# Changing a minibinder against a bacterial stress protein

A tyrosine on a surface loop, followed by a pair of asparagines, was the landmark of the site studied here on a bacterial stress protein. Acidic side chains lay to one side of it, and strands bearing leucine and isoleucine to the other. Every structure and binding effect described here was predicted by computer rather than measured.

Target sequence: MAMQLSKGERFNISQEAPGIKKMAIALGWQVTEAGQSYEIDVSAFMLGADGKIPNDQYFIFYNNLQSFDSSVLQTIPEKNNPNQENKTIYGIILQRVNPEIEEITFVVTIHEADKINANFSNIKNAFIKISDLDTKSELVRYELKENFSRETAVEFGRLYRKNGEWRFQAVGAGYQAGLQSFVDKYCS

Starting binder, 63 residues: MRLFREYKNEEEMKERIKNSQKQFFQLLGEPDITDEEIEELVDLYLEIVKKKNERYLEEWLKQ

Modelled complex:
Amino acid sequence: MAMQLSKGERFNISQEAPGIKKMAIALGWQVTEAGQSYEIDVSAFMLGADGKIPNDQYFIFYNNLQSFDSSVLQTIPEKNNPNQENKTIYGIILQRVNPEIEEITFVVTIHEADKINANFSNIKNAFIKISDLDTKSELVRYELKENFSRETAVEFGRLYRKNGEWRFQAVGAGYQAGLQSFVDKYCS
Amino acid sequence: MRLFREYKNEEEMKERIKNSQKQFFQLLGEPDITDEEIEELVDLYLEIVKKKNERYLEEWLKQ
């Protein structure tokens, strides 16, 4: 009985799933025929109070599949397959998340989008969902309904803590940007 | 921060990734995956990563 969120809405994970210890966060999408050549980068940035990663091992992406505190792990990236749903899954062990981390934001970017004239119009049925790994229950889902006709990157959602409780916000913010732009924003 | 990494010790990189993926499959409740299956996944991953690193390195060198 998963909660469906609209853009901007928040969900209190700790209240809705008391005692949750481990979660899976899946980002999924399909591509059109024109988009099958796209290289999709899925990234997670674990941010402290200053809105920055504490060090480069709190940036989880194709070249770093595990966070410094061993709280967040990512599946090995795969090439897009237009005949199926494509996914990247993060596993999170909540009690391992370093106390200085206040937020984990999830971003999807198209590699070299400007060179191949790529954008999110060729990415469809995109979503981010959170499940309890112990019960296997889906807790909350946000499906991207916006028309991202010129955008080359989308910040899907953010996991954050407030008053000792974990919460999720559907973000759905589109950008004409690449992965380096988010690195410049969060890693400097 | 650079989006690519130099492969100065590929064996160490491969072992780190193998250990991370073993932990992840245990987290997912799939402990039956064999070391040989993980090795195959990691080998495929290394091909992908090397190609991406080369492309990001090329972009950086043009600046």

The binder began with a loop and continued into two helices. The loop lay against the target's Phe59, Leu179 and Val183. Helix 1 set Phe24 and Leu27 on the target's strands, while helix 2 surrounded the landmark, Tyr62, with Tyr45, Val49, Lys52, Asn53 and Tyr56. All changes were made in the binder, and each mutant was compared with its parent, the best design up to that point.

Mutant 1. The E12D, N53V, E59K variant looked like a worse binder than the parent in the prediction. In the parent, Glu12 of helix 1 had no lasting contact. On helix 2, Asn53 hydrogen-bonded to the target's Tyr62 and Asn63, and Glu59 sat beside the like-charged target Glu112. Valine cannot make those side-chain bonds, but the mutant could not be placed reliably on the target, and no single change could be blamed. The parent was kept.

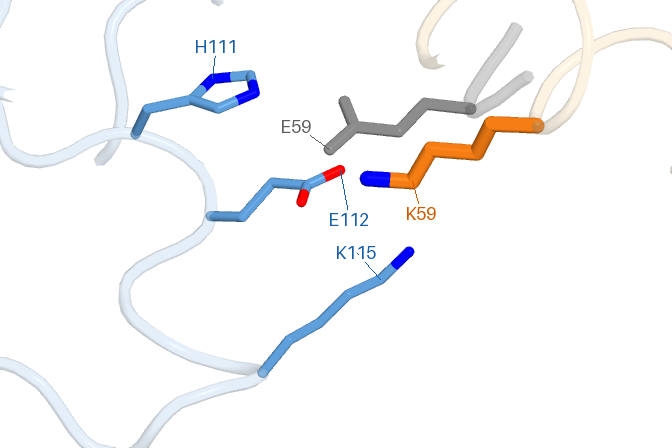
The E59K change near the target's His111, Glu112 and Lys115, with the old side chain gray, the new one orange and target residues blue. Throughout, dashed lines are the polar contacts of just the one model drawn; the text goes by what most predictions agree on, which may be fewer bonds.

Mutant 2. With R16F and I48E, predicted binding improved greatly. Arg16 on helix 1 had made no lasting contact, whereas Phe16 rested against the target's Gln66, where a flat ring could plausibly cover the amide. On helix 2, Ile48 had grazed the target's Pro77, and Glu48 just reached its Lys79, a favorable pairing of charges. The binder's loop also shifted: Arg5 gained hydrogen bonds to the target's Gln57 and Gln66 backbone, while Met1 and Leu3 lost backbone bonds. The two changes shared the credit, and this mutant became the parent.

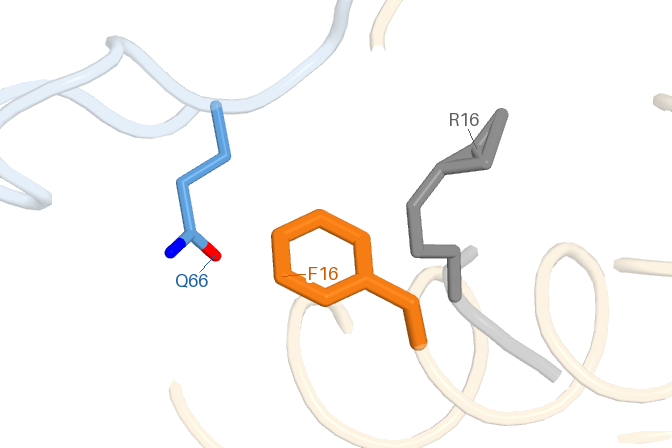
The R16F change beside the target's Gln66.

Mutant 3. The modeled complex suggested that L3P left binding about the same. Leu3, in the opening loop, had leaned on the target's Phe59, and proline made no lasting contact. That leucine contact appeared dispensable, and the parent stayed.

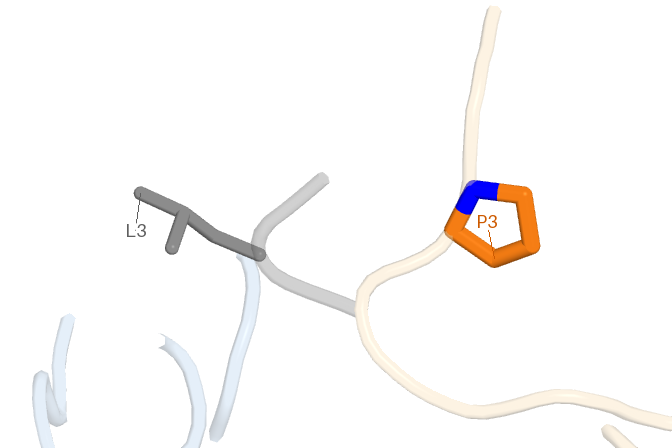
The L3P change, with the old binder laid onto the new pose and no target residue near enough to draw.

Mutant 4. The R2L variant looked neither better nor worse than the parent in predicted binding. Arg2 of the loop had only brushed the target's Asp56, and leucine found no steady partner. Despite their opposite charges, the arginine and aspartate had probably contributed little. The change was not kept.

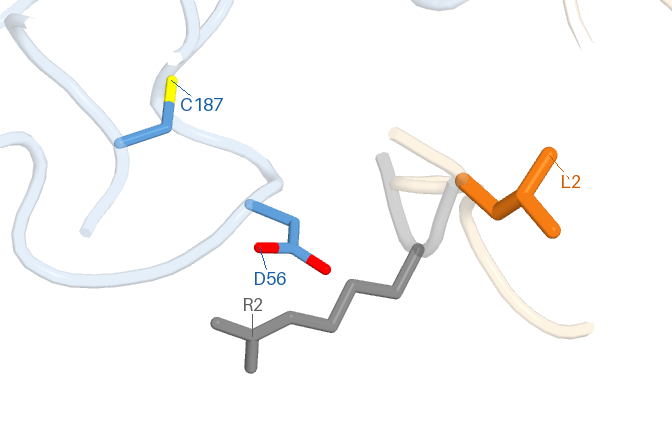
The R2L change near the target's Asp56 and Cys187.

Mutant 5. With F16I, G29S and Y45H, predicted binding suffered. Ile16 lost the phenylalanine's contact with the target's Gln66, while loop position 29 grazed the target's Lys136 as either glycine or serine. His45 kept the tyrosine's hydrogen bond to the backbone of target Tyr62 and its contacts with Tyr62, Ile76 and Pro77, but no longer reached Leu65. Lost ring surface was a possible cause, although the changes were not separated and the bonds made by the binder's Arg5 also rearranged. The parent stood.

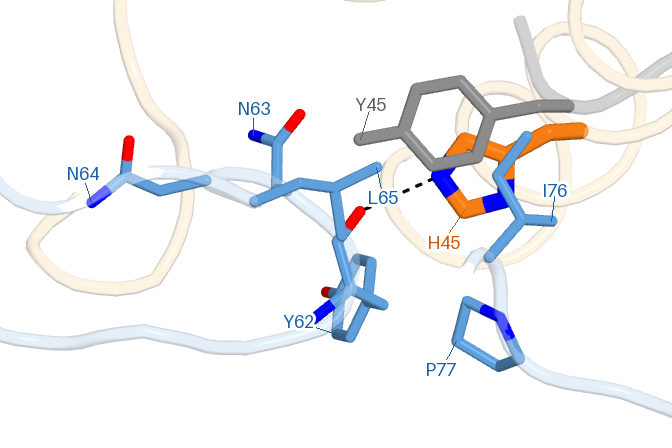
The Y45H change among the target's Tyr62, Asn63, Asn64, Leu65, Ile76 and Pro77.

Mutant 6. Modeling suggested that F16Y with Q21H loosened binding greatly. On the parent's helix 1, Phe16 covered the target's Gln66, and Gln21 bonded to the backbone of target Gln74 while touching Ile76. The added hydroxyl may have fitted poorly, or histidine may have been unable to copy the flexible glutamine's bond. With no trustworthy model of the complex, the question stayed open, and both changes were dropped.

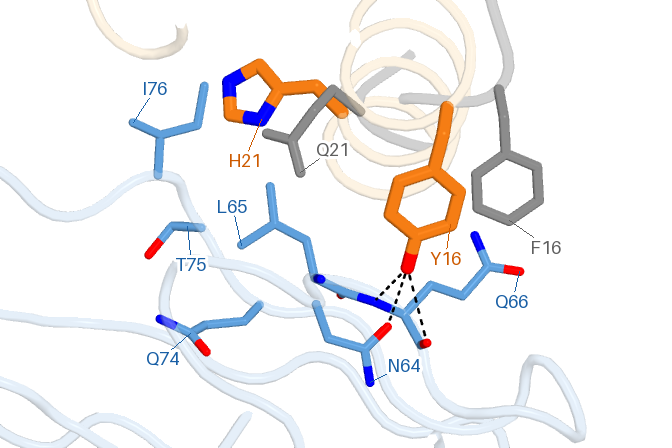
The Q21H and F16Y changes near the target's Asn64, Leu65, Gln66, Gln74, Thr75 and Ile76.

Mutant 7. The R2L, L3P, F4L variant looked like a better binder than the parent in the model. Where Arg2 had skimmed the target's Asp56, Leu2 now nestled against its Tyr62, Leu179, Gln180 and Val183 and made a backbone hydrogen bond to Gln180. Pro3 kept the leucine's contact with target Phe59 and added Asp56 and Val183. Leu4 touched target Asn63, where phenylalanine had also reached Asn64.

R2L and L3P had each been neutral alone, and F4L had not been tried alone. The loop seemed to have reseated as a unit, perhaps stiffened by proline, bringing nonpolar side chains onto a largely nonpolar patch. All three changes passed into the new parent.

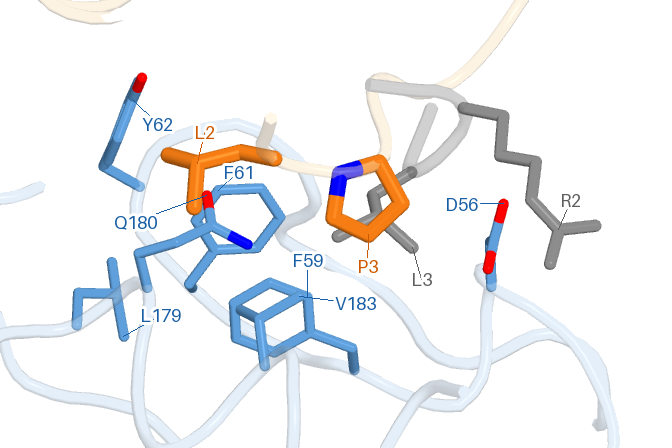
The L3P and R2L changes near the target's Asp56, Phe59, Phe61, Tyr62, Leu179, Gln180 and Val183.

Mutant 8. With Y7F, computed binding suffered. This loop position had no lasting target contact with or without its hydroxyl, so the contacts did not explain the loss. The parent kept Tyr7.

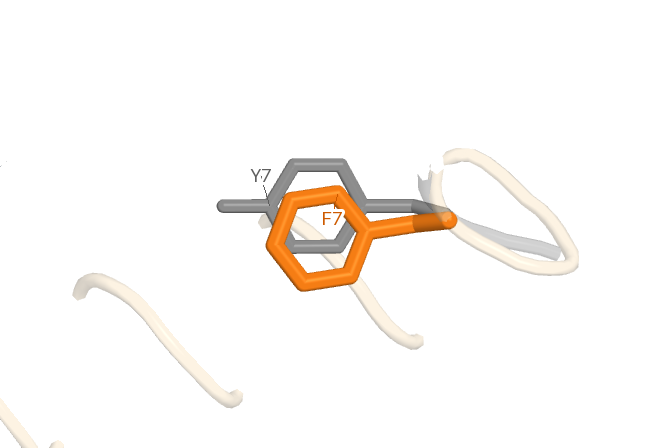
The Y7F change, with no target residue near enough to draw.

Mutant 9. The modeled complex suggested that S20Y loosened binding greatly. Like the serine on helix 1, Tyr20 touched and hydrogen-bonded to the target's Gln66, and it also reached Leu73. Farther away, however, the binder's Met1, Leu2 and Arg5 lost interactions with target Gln180, Tyr62 and Gln57, respectively. The bulky ring may have nudged the whole binder out of position, a reminder that an extra local contact need not help. Serine was retained.

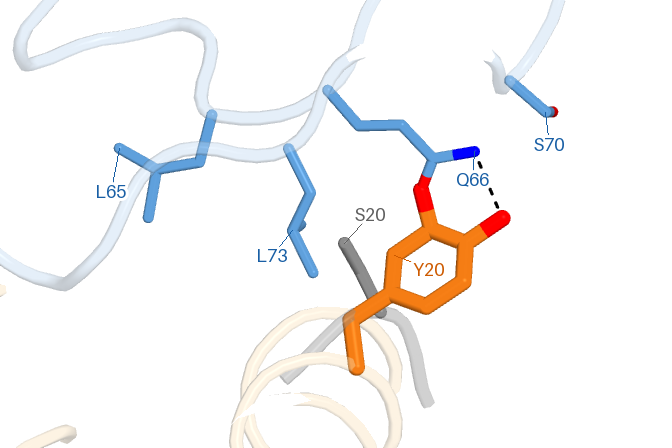
The S20Y change near the target's Leu65, Gln66, Ser70 and Leu73.

Mutant 10. The Y45H, N53I, E59K variant was predicted to bind about as well as the parent. His45 again kept the bond to the target's Tyr62 backbone and lost Leu65. Ile53 gave up the asparagine's hydrogen bond to target Tyr62 and only skimmed Asn63. Lys59 replaced a like-charge encounter with a salt bridge to target Glu112, while the binder's Tyr56 lost its hold on target Asp41 and Tyr62. Gains and losses may have cancelled. The result also showed that Y45H and E59K, each present in an earlier weaker mutant, could be tolerated. The parent remained.

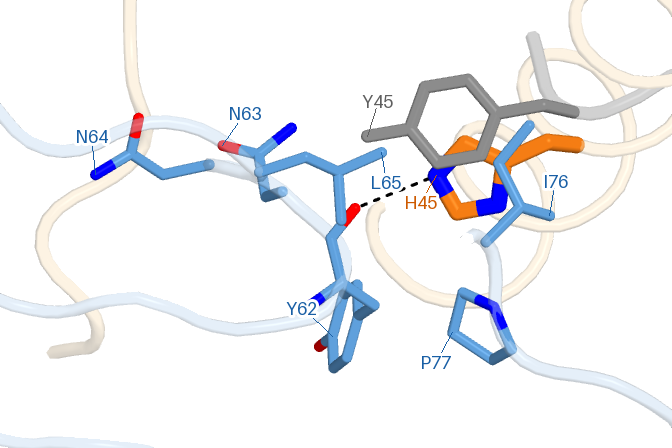
The Y45H change beside the target's Tyr62, Asn63, Asn64, Leu65, Ile76 and Pro77.

Mutant 11. With E48Q, predicted binding weakened. Glu48 had just reached the target's Lys79, whereas the neutral glutamine grazed Pro77, as the original isoleucine had. The binder's Leu2 and Val49 also came away from target Tyr62. Because the two side chains are so similar in size, the negative charge probably mattered even at the rim of the interface, which hinted that I48E had contributed in mutant 2. Glu48 stayed.

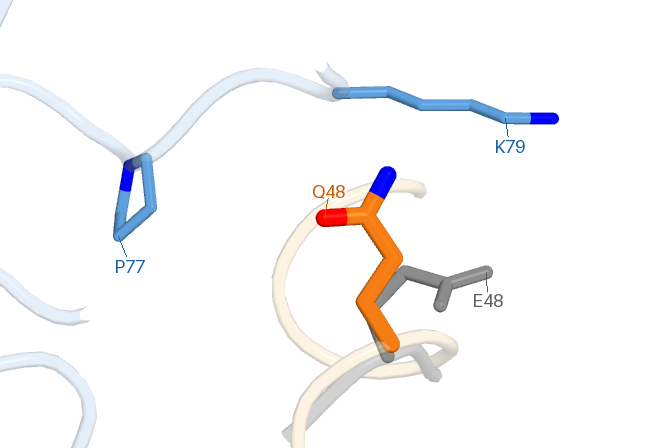
The E48Q change near the target's Pro77 and Lys79.

Mutant 12. Modeling suggested that K52Q did not appreciably change binding. Lys52 on helix 2 had lain along the target's Tyr62 and formed salt bridges with its Glu39 and Asp41. Glutamine kept the Tyr62 contact and hydrogen-bonded to Asp41, while the binder's Leu27 gained contact with target Gly91 and Leu133. A long, neutral hydrogen-bond donor apparently sufficed, but it offered no advantage and was not kept.

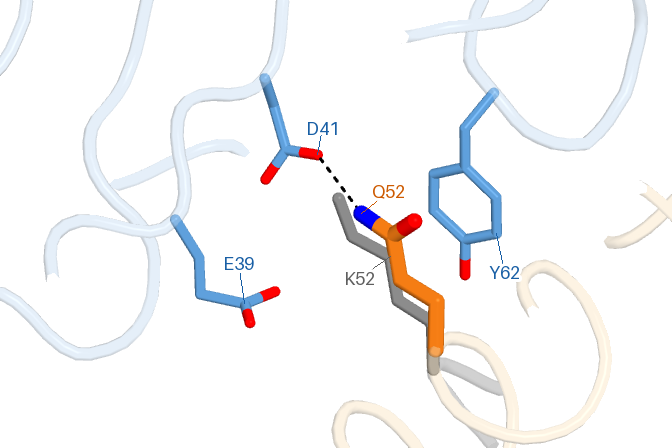
The K52Q change near the target's Glu39, Asp41 and Tyr62.

Mutant 13. The R5K, K52N variant looked like a far worse binder than the parent in the prediction. Arg5 had hydrogen-bonded to the target's Gln57, Asn64 and Gln66 backbone, a spread that lysine's single amino group would struggle to match. Asparagine, shorter than lysine or glutamine, may have failed to reach target Asp41 from position 52. No dependable arrangement emerged to test either idea, and the parent was kept.

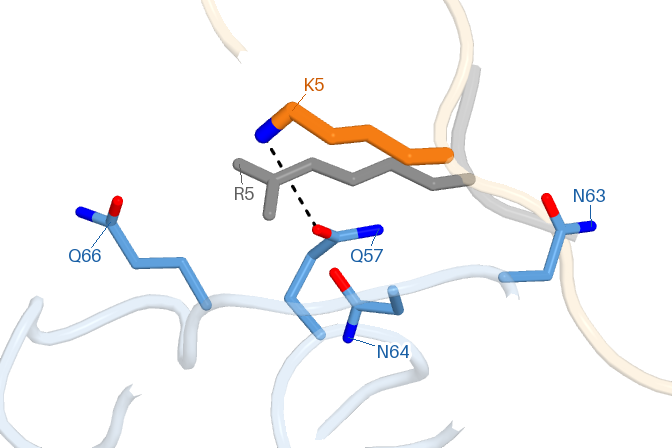
The R5K change near the target's Gln57, Asn63, Asn64 and Gln66.

Mutant 14. With R5H, predicted binding was essentially unaffected. Histidine gave up the arginine's hydrogen bonds and merely brushed the target's Asn63. Those bonds therefore seemed to be worth little overall, perhaps because water competes well for exposed polar groups. This cast some suspicion on K52N in mutant 13, without settling the matter. Arg5 was retained.

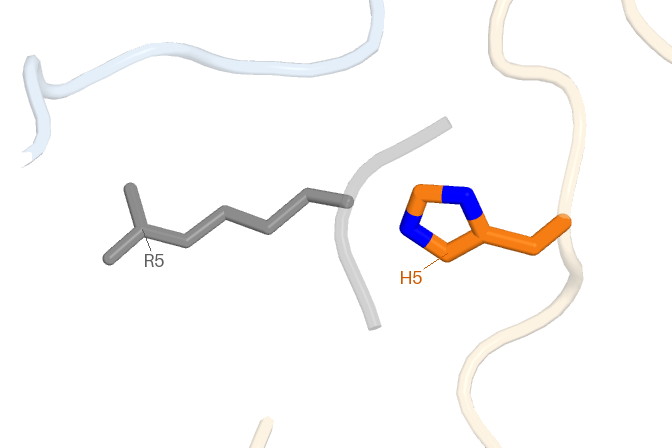
The R5H change, with the old binder laid onto the new pose and no target residue near enough to draw.

Mutant 15. The calculation suggested that Y45F, K52E and E59D together loosened binding greatly. Phe45 lacked the hydroxyl that had bonded to the target's Tyr62 backbone. Glu52 put a negative charge where lysine had paired with target Glu39 and Asp41, and Asp59 kept one where glutamate had faced target Glu112. A lost bond and charge repulsion were both plausible causes, but the binding mode was too uncertain to tell. None of the changes was kept.

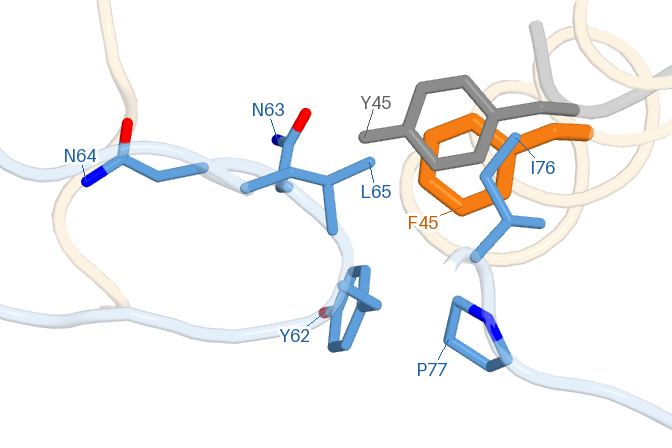
The Y45F change among the target's Tyr62, Asn63, Asn64, Leu65, Ile76 and Pro77.

Mutant 16. The K52R variant looked like a weaker binder than the parent in the model. Arginine kept the salt bridge to the target's Asp41 and the contact with Tyr62, but left Glu39 and hydrogen-bonded to His111. Meanwhile the binder's Tyr56 lost its own bond to Asp41. Since neutral glutamine had been tolerated, fit seemed to matter more than positive charge, and the broad arginine tip may have crowded its neighbor. Lys52 stayed.

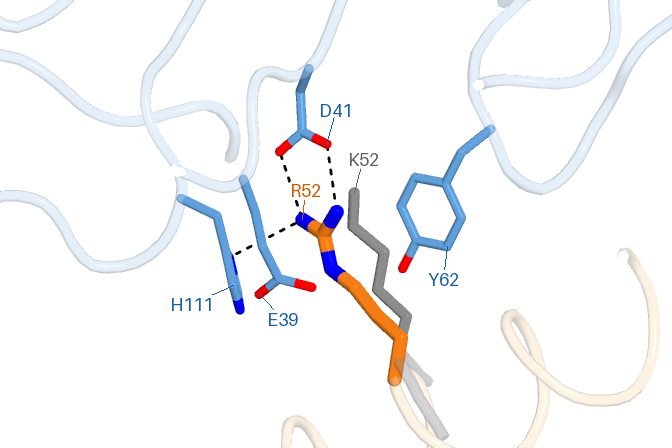
The K52R change near the target's Glu39, Asp41, Tyr62 and His111.

Mutant 17. With L28M, predicted binding improved. Leu28 on helix 1 had offered only a backbone hydrogen bond to the target's Lys136, whereas methionine settled against the target's Ala24, Ile89 and Leu133. The binder's Leu27 gained contact with target Gly91 and Leu133, although its Phe24 and Tyr45 gave up some packing. The longer, unbranched side chain probably reached a nonpolar surface that leucine had not filled. The change was kept.

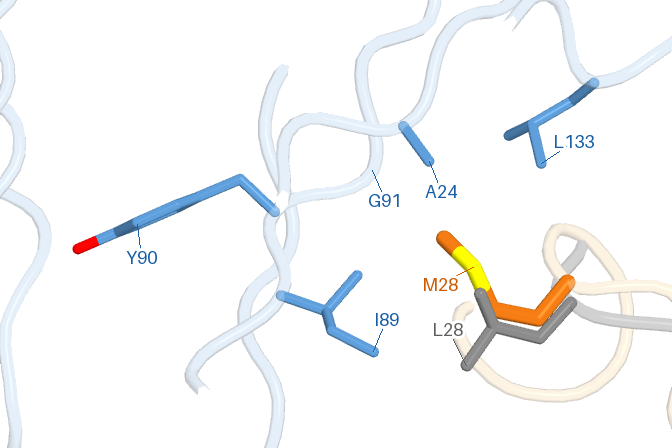
The L28M change near the target's Ala24, Ile89, Tyr90, Gly91 and Leu133.

Mutant 17 was the best design overall, carrying R2L, L3P, F4L, R16F, L28M and I48E. It was predicted to bind far better than the starting design, and its interface was modeled with confidence.

Final binder: MLPLREYKNEEEMKEFIKNSQKQFFQLMGEPDITDEEIEELVDLYLEEVKKKNERYLEEWLKQ

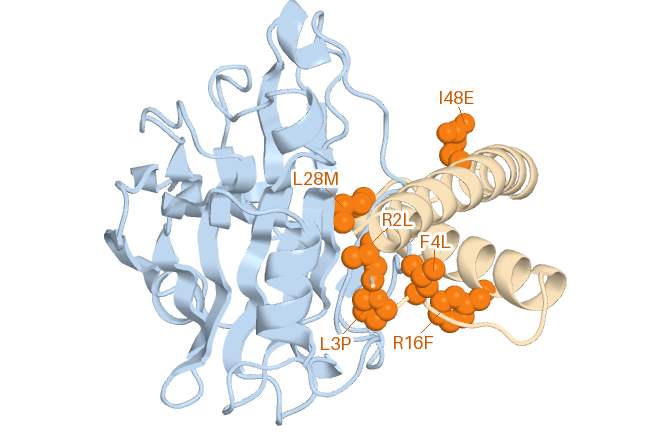
The whole final complex, with the target pale blue, the binder pale orange and side chains that differ from the start shown as orange spheres.

Taken together, the predictions favored nonpolar side chains on two patches of the target. The binder's Leu2 and Pro3, introduced together with Leu4, covered the patch around Phe59, Leu179 and Val183. Its Phe24, Leu27 and Met28 covered the one around Leu73, Ile89, Ile93 and Leu133, although of these three only position 28 was varied. Beside the target's Gln66, the favored binder residues were a small serine at 20 and, on less direct evidence, phenylalanine at 16.

Around the target's Tyr62, the predictions favored a ring able to donate a hydrogen bond at binder position 45, and a slender donor, lysine or glutamine, at 52 facing target Asp41. The binder's Gln21, Asn53 and Tyr56 supplied further hydrogen bonds, though none was tested alone, and glutamate was preferred at 48 near target Lys79. The changes to avoid were a bulky ring at 20, arginine at 52, and removal of the charge at 48 or the hydroxyl at 7. Short or acidic residues at 52 were also suspect, but they had appeared only alongside other changes.